Client: A loop proline sits beside the helices of the site on my target, a DUF6922 domain-containing protein from Bacteroidota. My binder is an antibody Fv.

The target sequence: MKKLRNSSQKPNLHPKFFWDTDIDKLDWQKAYLAVIARIIERGGQDEIDEIVYFYGYKKVIKAIRDEIHFLPDYAIDDALKFFPELEKEKMHCYLNRKDKPYHWI

The starting binder: VH: EVQLVQSGAEVKKPGESLKISCKGSGYSFTYYVIAWVRQMPGKGLEWMGMIFMESSTTRYSPSFQGQVTISADKSITTAYLQWSSLKASDTAMYYCARAPSLYSLYLDYWGQGTLVTVSS VL: DIVMTQTPLSSPVTLGQPASISCRSSQSPPRRFRGQGLSWLQQRPGQPPRLLIYKLSNRASGVPDRFSGSGAGTDFTLKISRVEAEDVGVYYCMQAYGVLFTFGGGTKVEIK

Modelled complex:
């Protein structure tokens, strides 16, 4: 049932990506930063397509660039591969690490 | 229907400047990427670079960085490829092609090509 | 940098017989990217390239079902189940990975 979802529904994402979460209680609209970060870290192209479909391209790009404060180094690099418009030097999750003299957990 | 119409063939001398165009129609200009591809006579395809039409963000192949300028005019849905000083080795067919998504990049529609001949 | 190597360079084929074109990437992308950016293009004599297959195995609009794409790991294949006269031309694989499009060197299909 592609293209019939609305913003009050949930994205078509397999529960395996959310092993540490009670997905039945998750507010998918409010939790978009966590969902996007999770899919950047662990999803494939199908999951990337789904978060773009559910949240919209602009919201996803803004989240990655301006709102997500931490991604592991490999996930920063992978985000640039999924979204070629992104620039590493403009991403807050990268800049926060570059500006700090010591990486903390 | 989606169409990419390129400017006509060019005959130039080394050292001259050139700007060729690619005008898109039949789609929303703000959600597409335009790529430029070179094909030297009798050779294969080479990606030169691309432009994200809404943001005007450009990306260049390392082989073409500093060799050409890619730009766009969103108001007329047109992308440009430009040389400040042509060389004889720039003689080639130049294609524009569209990626229909800003993140899932494959080239679904191609222009007819612009033949550029650079000789003395 | 990813290099895409195509074989064979030339494939003379009898009309109605199958053709198989291989493309190999020099690097194995992370599993999450494998095949998702892979496309196949056809360039008929004197024409611009035309998209045949995108995202490994999806046929573009208007492409006959005798064309199929597949792959695993670093190895990708375009098959034409029954070659027709209009299939003459050069076929390119293309990988989009990160900000780069990388083309294979091309395979010429011709009728013998």
């Amino acid at each position: 049932m592609k293209k019939l979802r609305n913003s009050s529904q949930k994205p078509n994402l397999h529960p395996k990506f959310f092993w540490d979460t009670d997905i039945d209680k998750l507010d998918w609209q409010k939790a978009y930063l966590a969902v996007i970060a999770r899919i950047i870290e662990r999803g494939g192209q199908d999951e990337i397509d789904e978060i773009v479909y559910f949240y919209g391209y602009k919201k996803v790009i803004k989240a990655i660039r301006d709102e997500i404060h931490f991604l592991p180094d490999y996930a920063i690099d992978d985000a640039l591969k999924f979204f070629p418009e992104l620039e590493k030097e403009k991403m807050h999750c990268y800049l926060n690490r570059k500006d700090k003299p010591y990486h903390w957990i | 229907e989606v169409q990419l119409v390129q400017s006509g063939a060019e005959v130039k001398k080394p050292g001259e400047s050139l700007k060729i165009s690619c005008k898109g129609s039949g789609y929303s200009f703000t959600y597409y990427v335009i790529a430029w591809v070179r094909q030297m006579p009798g050779k294969g395809l080479e990606w030169m670079g691309m432009i994200f039409m809404e943001s005007s963000t450009t990306r260049y192949s390392p082989s073409f960085q500093g060799q050409v300028t890619i730009s766009a005019d969103k108001s007329i849905t047109t992308a440009y490829l430009q040389w400040s000083s042509l060389k004889a080795s720039d003689t080639a067919m130049y294609y524009c092609a569209r990626a229909p998504s800003l993140y899932s990049l494959y080239l679904d529609y191609w222009g007819q090509g612009t033949l550029v001949t650079v000789s003395s | 940098d990813i290099v895409m190597t195509q074989t064979p360079l030339s494939s003379p084929v009898t009309l109605g017989q199958p053709a198989s074109i291989s493309c190999r990437s020099s690097q194995s992308p992370p599993r999450r990217f494998r095949g998702q950016g892979l496309s196949w293009l056809q360039q008929r004599p004197g024409q611009p390239p035309r998209l045949l297959i995108y995202k490994l195995s999806n046929r573009a609009s208007g492409v006959p079902d005798r064309f199929s794409g597949s792959g695993a790991g670093t190895d990708f294949t375009l098959k034409i189940s029954r070659v027709e006269a209009e299939d003459v031309g050069v076929y390119y694989c293309m990988q989009a990975y990160g900000v780069l499009f990388t083309f294979g060197g091309g395979t010429k299909v011709e009728i013998k």

Consultant: Every structure and every shift in binding here is computed, with nothing measured. Binder residues are marked HC or LC for heavy or light chain, and unmarked residues are the target's. Numbering runs sequentially along each chain.

Client: The first trial puts tyrosine in place of LC Gln36, which rests against Gln45. Is binding better, or not?

Consultant: Better, the prediction says, so this becomes the baseline, the design to beat. The tyrosine still meets Gln45 and adds a hydrogen bond to Asp46, probably because its longer side chain brings a donor within reach.

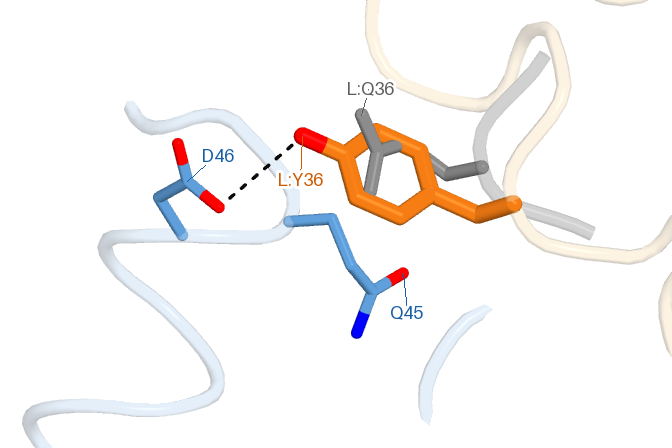
Tyrosine (orange) in place of LC Gln36 (gray), with target residues Gln45 and Asp46 in blue. Dashes in these pictures mark polar contacts in a single prediction; a bond that most other predictions lack is treated as absent in the text.

Client: LC Tyr97 lies against Lys81. How does threonine in its place change affinity?

Consultant: It probably lowers it, by the prediction. Threonine still touches Lys81, but presumably covers less of the lysine's long hydrocarbon stem. Elsewhere, HC Tyr103 loses a hydrogen bond to Asp49.

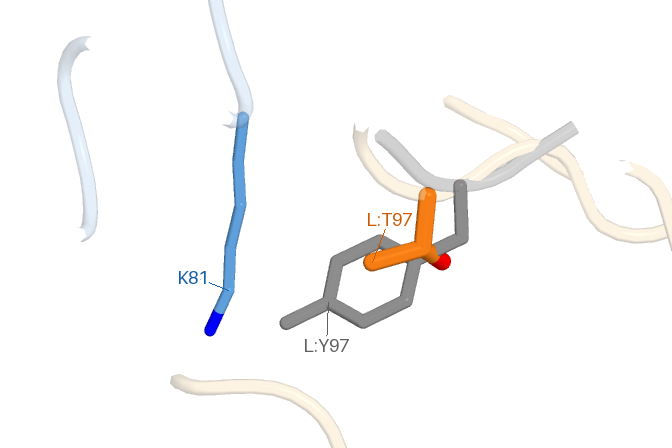
Threonine in place of LC Tyr97, beside Lys81.

Client: HC Tyr103 hydrogen-bonds to Asp49 and nestles among Ile48, Val52, Tyr57 and Phe83. In what direction, if any, would phenylalanine in its place move binding?

Consultant: Downward, as modelled. The ring keeps most of its neighbours, but loses Ile48 and the bond to Asp49. This suggests the hydroxyl is useful at the acidic edge of a hydrophobic patch.

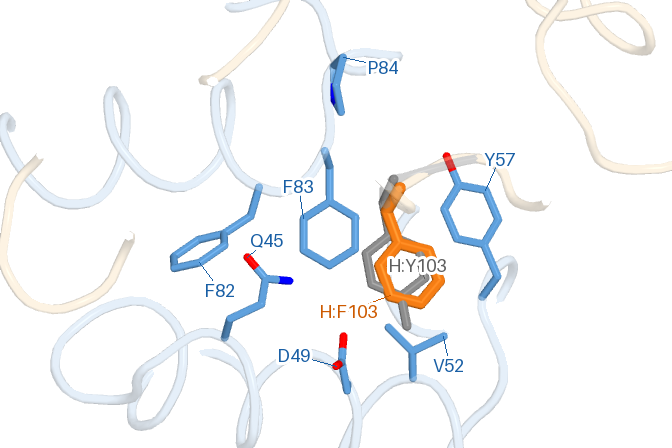
Phenylalanine in place of HC Tyr103, with Asp49, Val52, Tyr57 and Phe83.

Client: HC Ser104 has no lasting contact with the target. Would you keep or drop a variant with histidine in its place?

Consultant: Keep it; predicted binding improves greatly, and it is the new baseline. Histidine reaches Gln45 and hydrogen-bonds to Asp49, apparently filling space that serine leaves empty. LC Arg34 also gains a salt bridge to Asp46.

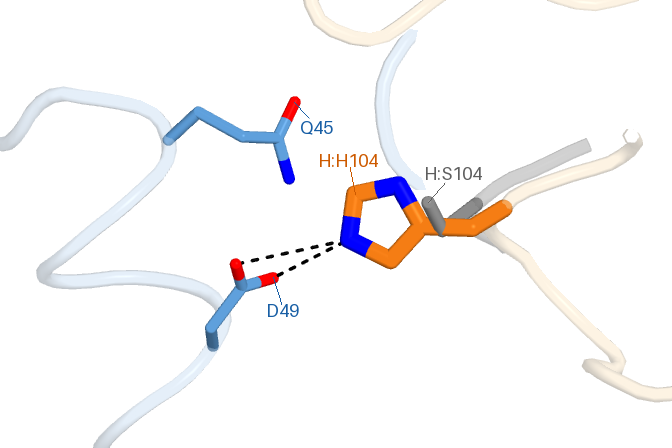
Histidine in place of HC Ser104, with Gln45 and Asp49.

Client: HC Tyr103 now touches Val52, Tyr57 and Phe83 and still bonds to Asp49. Is binding lower or higher with histidine in its place?

Consultant: Lower, in the prediction. Histidine preserves the bond and the contacts with Val52 and Phe83, but loses Tyr57. The position seems to need a large ring as well as a donor, and tyrosine supplies both.

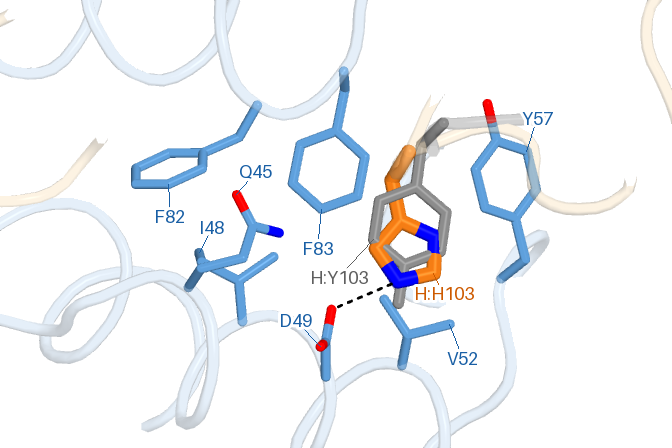
Histidine in place of HC Tyr103, with Asp49, Val52, Tyr57 and Phe83.

Client: I'm deciding whether to order tryptophan in place of HC Met50, which just grazes Pro84. Does it bind better or worse than the baseline?

Consultant: Far worse, as computed. The variant has no reliable placement on the target, so contacts cannot explain the drop. One guess is that the rigid indole won't fit where flexible methionine does.

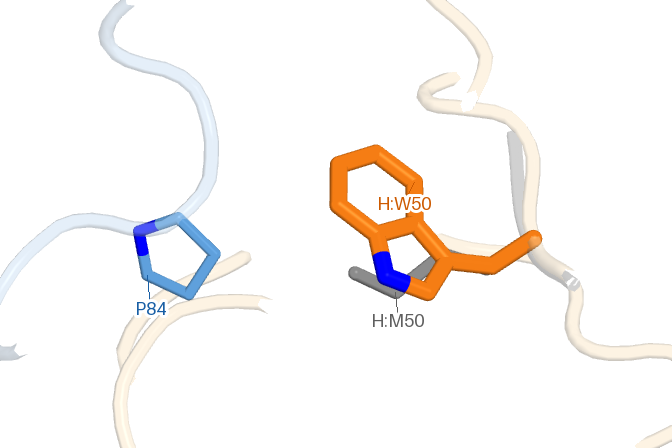
Tryptophan in place of HC Met50, laid onto the earlier pose near Pro84.

Client: LC Phe33 leans on Asp78, Lys81 and Phe82. Is binding better with glutamate in its place, or not?

Consultant: Not. It's predicted to be much worse. Glutamate leaves those neighbours and only brushes Gln45, while LC Arg32 loses its backbone hydrogen bond with Gln45. Losing the ring is the likely cost, and a negative charge near Asp78 may add to it.

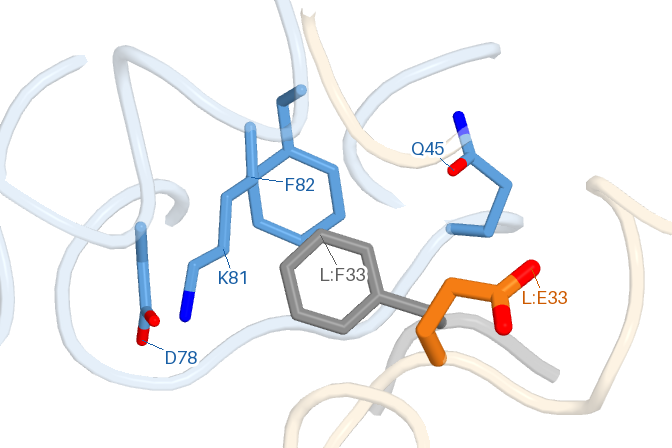
Glutamate in place of LC Phe33, with Gln45, Asp78, Lys81 and Phe82.

Client: LC Lys55 forms a salt bridge with Asp49. What does valine in its place do to affinity?

Consultant: It lowers the expected affinity sharply. Short, uncharged valine makes no stable contact, and LC Tyr36 loses its bond to Asp46. This acidic helix appears to want a positive partner with some reach.

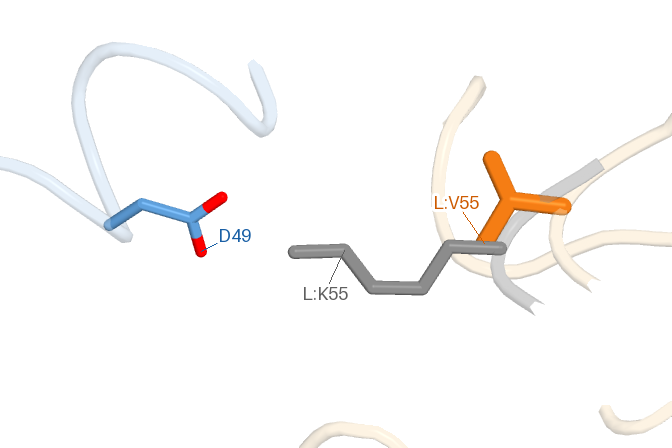
Valine in place of LC Lys55, with Asp49.

Client: Take glycine in place of LC Phe33, the ring against Asp78, Lys81 and Phe82. Which way, if any, does binding move?

Consultant: Steeply downward, in the model. Glycine offers the target no lasting contact, and new links from LC Arg31 to Asp78 and the Glu41 backbone don't compensate. The loss comes without added charge, which points to the missing ring, though a floppier loop could contribute.

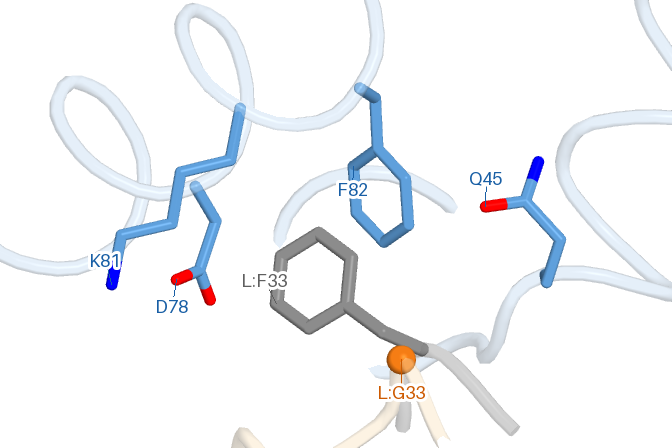
Glycine in place of LC Phe33, with Asp78, Lys81 and Phe82.

Client: This trial pairs alanine in place of LC Val99, which touches Pro84, with leucine in place of LC Phe101, which has no regular target contact. Keep it or drop it?

Consultant: Keep it; computed binding improves, and both replacements join the baseline. The alanine only skims Pro84, the leucine stays off the target, and LC Tyr36 now also rests on Asp46. Smaller side chains may let the interface settle, but the contacts explain little, and neither replacement can be credited alone.

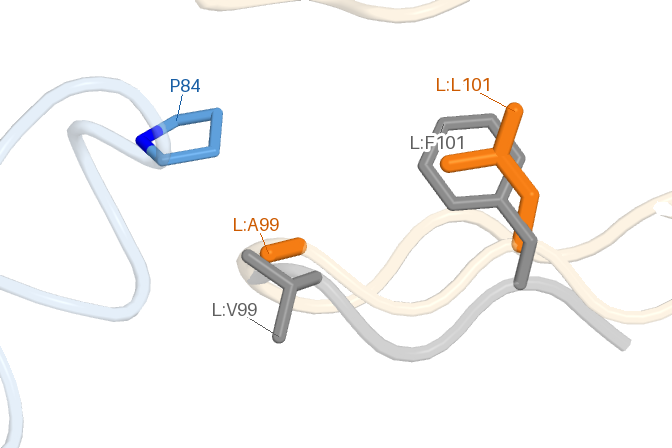
Alanine in place of LC Val99 and leucine in place of LC Phe101, with Pro84.

Client: Now alanine in place of HC Tyr103, with tyrosine in place of LC Phe33. The former site meets Asp49, Val52, Tyr57 and Phe83, the latter Asp78, Lys81 and Phe82. Is binding lower or higher?

Consultant: Much lower, by prediction. The alanine trades its site's old partners for contact and a backbone hydrogen bond with Phe82. The new tyrosine loses Asp78, and LC Arg34 loses its bridge to Asp46. Removing the HC ring plausibly hurts, but this trial cannot divide the blame.

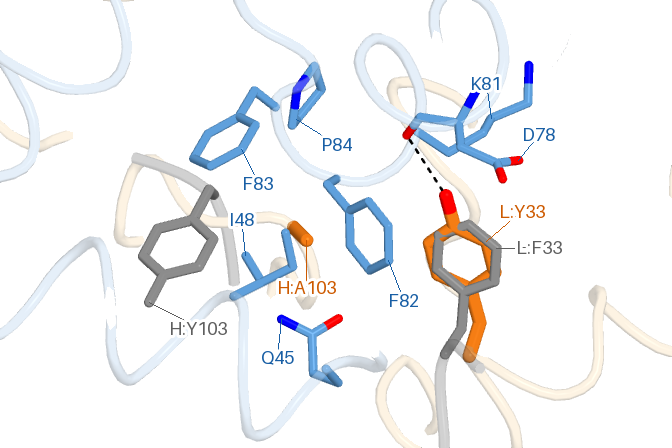
Alanine in place of HC Tyr103 and tyrosine in place of LC Phe33, with Asp78, Lys81, Phe82 and Phe83.

Client: HC Arg59 hydrogen-bonds to the backbone of Pro84, Glu85 and Leu86. If I order serine in its place, should I expect better or worse binding than the baseline?

Consultant: Worse; predicted binding drops a long way. Serine makes no lasting contact, and the binder shifts, with HC Phe52 moving from Pro84 and Glu85 to Tyr57. Arginine's length and multiple donors likely pin the binder to this loop.

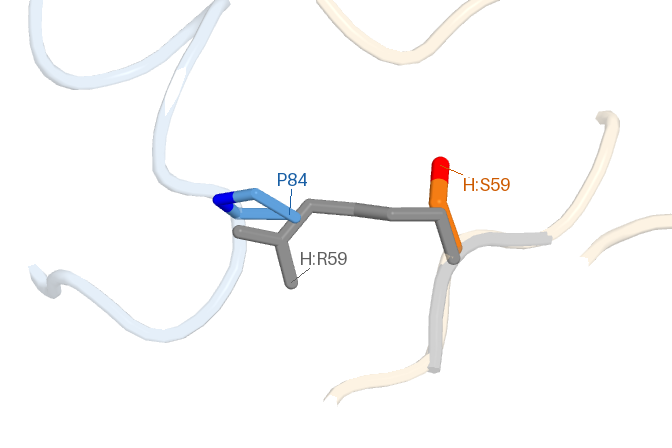
Serine in place of HC Arg59 near Pro84, with the old binder laid onto the new pose.

Client: HC Tyr31 lies along Lys58 and hydrogen-bonds to it. Is binding better with phenylalanine in its place, or not?

Consultant: Not better; it's about unchanged as modelled, so the baseline keeps tyrosine. The ring still meets Lys58 without the bond, which may be worth little because water can satisfy the lysine instead.

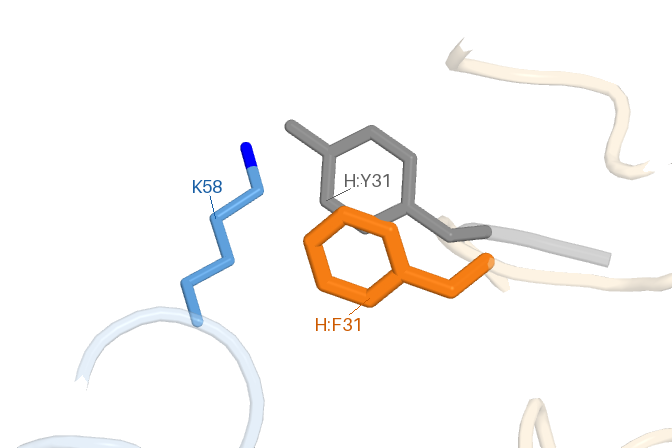
Phenylalanine in place of HC Tyr31, beside Lys58.

Client: HC His104 touches Gln45 and bonds to Asp49. How does alanine in its place change affinity?

Consultant: The prediction is a large fall. Alanine holds neither residue, and LC Arg34, LC Tyr36 and LC Gly98 also lose contacts. Like serine, it seems too short, and histidine may steady the surrounding interface as well.

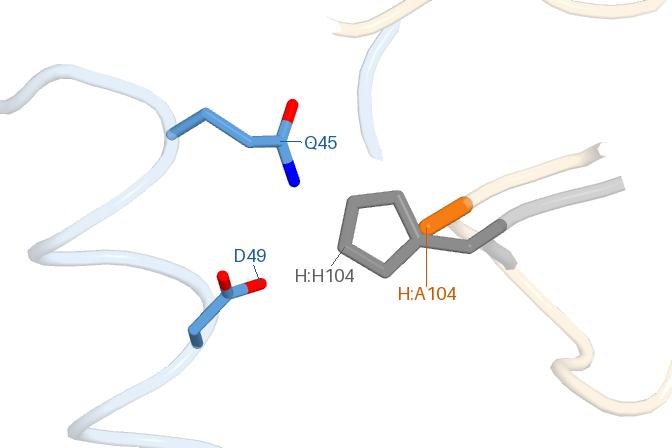
Alanine in place of HC His104, with Gln45 and Asp49.

Client: Next is methionine in place of HC Phe52, which covers Pro84 and Glu85, plus tryptophan in place of LC Phe33, beside Asp78, Lys81 and Phe82. In what direction, if any, does binding go?

Consultant: Far downward, as computed. No trustworthy arrangement of the complex emerges, so there are no new contacts to interpret. Either replacement, or both, could spoil the fit.

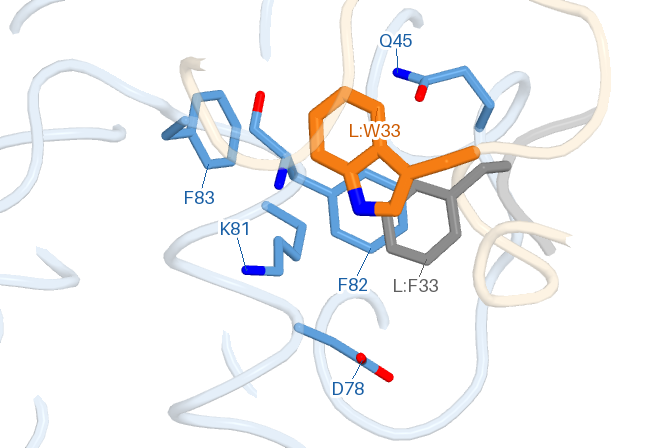
Tryptophan in place of LC Phe33, laid onto the earlier pose with Asp78, Lys81 and Phe82.

Client: What about just histidine in place of HC Phe52, the ring on Pro84 and Glu85? Would you keep or drop that?

Consultant: Drop it; predicted binding suffers badly. Histidine finds no stable partner and the binder moves, breaking the hydrogen bonds from HC Ser55 to Glu85 and from HC Arg59 to the Pro84 and Glu85 backbone. A smaller, more polar ring probably sits poorly on the proline.

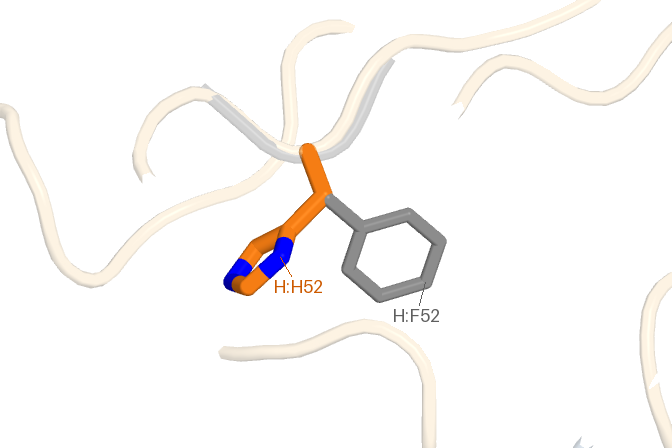
Histidine in place of HC Phe52, with the old binder laid onto the new pose.

Client: And with tyrosine in place of HC Phe52, at that same Pro84 and Glu85 contact, is binding lower or higher?

Consultant: Much lower, the model says. The binder shifts, the tyrosine lands against the target's Tyr57, and the same hydrogen bonds break. Being aromatic seems insufficient here, since even an added hydroxyl may be too bulky or too polar.

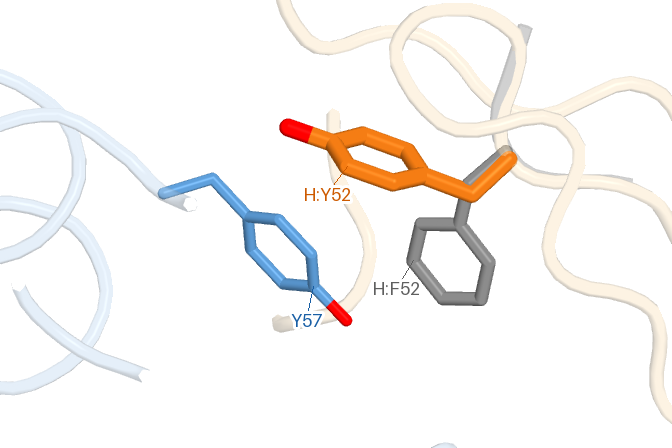
Tyrosine in place of HC Phe52 near Tyr57, with the old binder laid onto the new pose.

Client: Which design ranks highest overall?

Consultant: The one with histidine in place of HC Ser104, tyrosine in place of LC Gln36, alanine in place of LC Val99 and leucine in place of LC Phe101. It is predicted to bind far better than the start, and its interface is modelled with confidence.

Its sequence: VH: EVQLVQSGAEVKKPGESLKISCKGSGYSFTYYVIAWVRQMPGKGLEWMGMIFMESSTTRYSPSFQGQVTISADKSITTAYLQWSSLKASDTAMYYCARAPSLYHLYLDYWGQGTLVTVSS VL: DIVMTQTPLSSPVTLGQPASISCRSSQSPPRRFRGYGLSWLQQRPGQPPRLLIYKLSNRASGVPDRFSGSGAGTDFTLKISRVEAEDVGVYYCMQAYGALLTFGGGTKVEIK

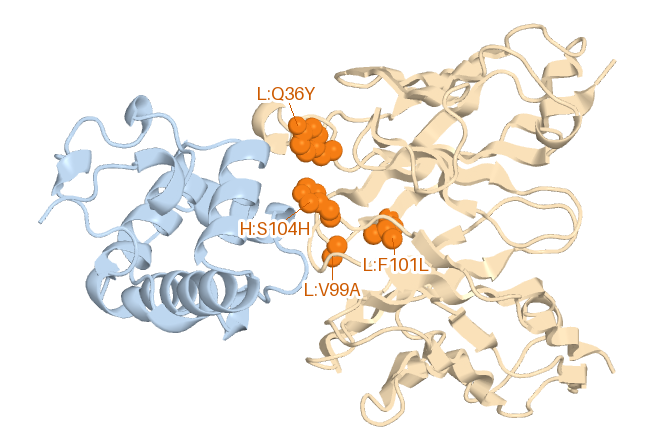
The final complex, with the target pale blue, the binder pale orange and side chains that differ from the start as orange spheres.

Client: So what does this target want from a binder?

Consultant: At the Pro84 loop, the predictions favor a plain nonpolar ring, HC Phe52, and a long donor to the backbone, HC Arg59. Along the acidic helix they favor positive charge and rings that can hydrogen-bond: LC Lys55, HC His104 and HC Tyr103 around Asp49, and LC Tyr36 at Asp46. HC Tyr103 also covers Val52, Tyr57 and Phe83. Against Asp78, Lys81 and Phe82 they favor LC Phe33, with LC Tyr97 flanking the lysine. LC Arg32 and LC Arg34 form modelled salt bridges, though no trial replaces them.

They argue against stripping those rings, shortening HC Arg59, HC His104 or LC Lys55, putting a polar ring at HC position 52, or putting tryptophan at HC position 50. The hydroxyl of HC Tyr31 looks dispensable, and smaller side chains at LC positions 99 and 101 are favored as a pair.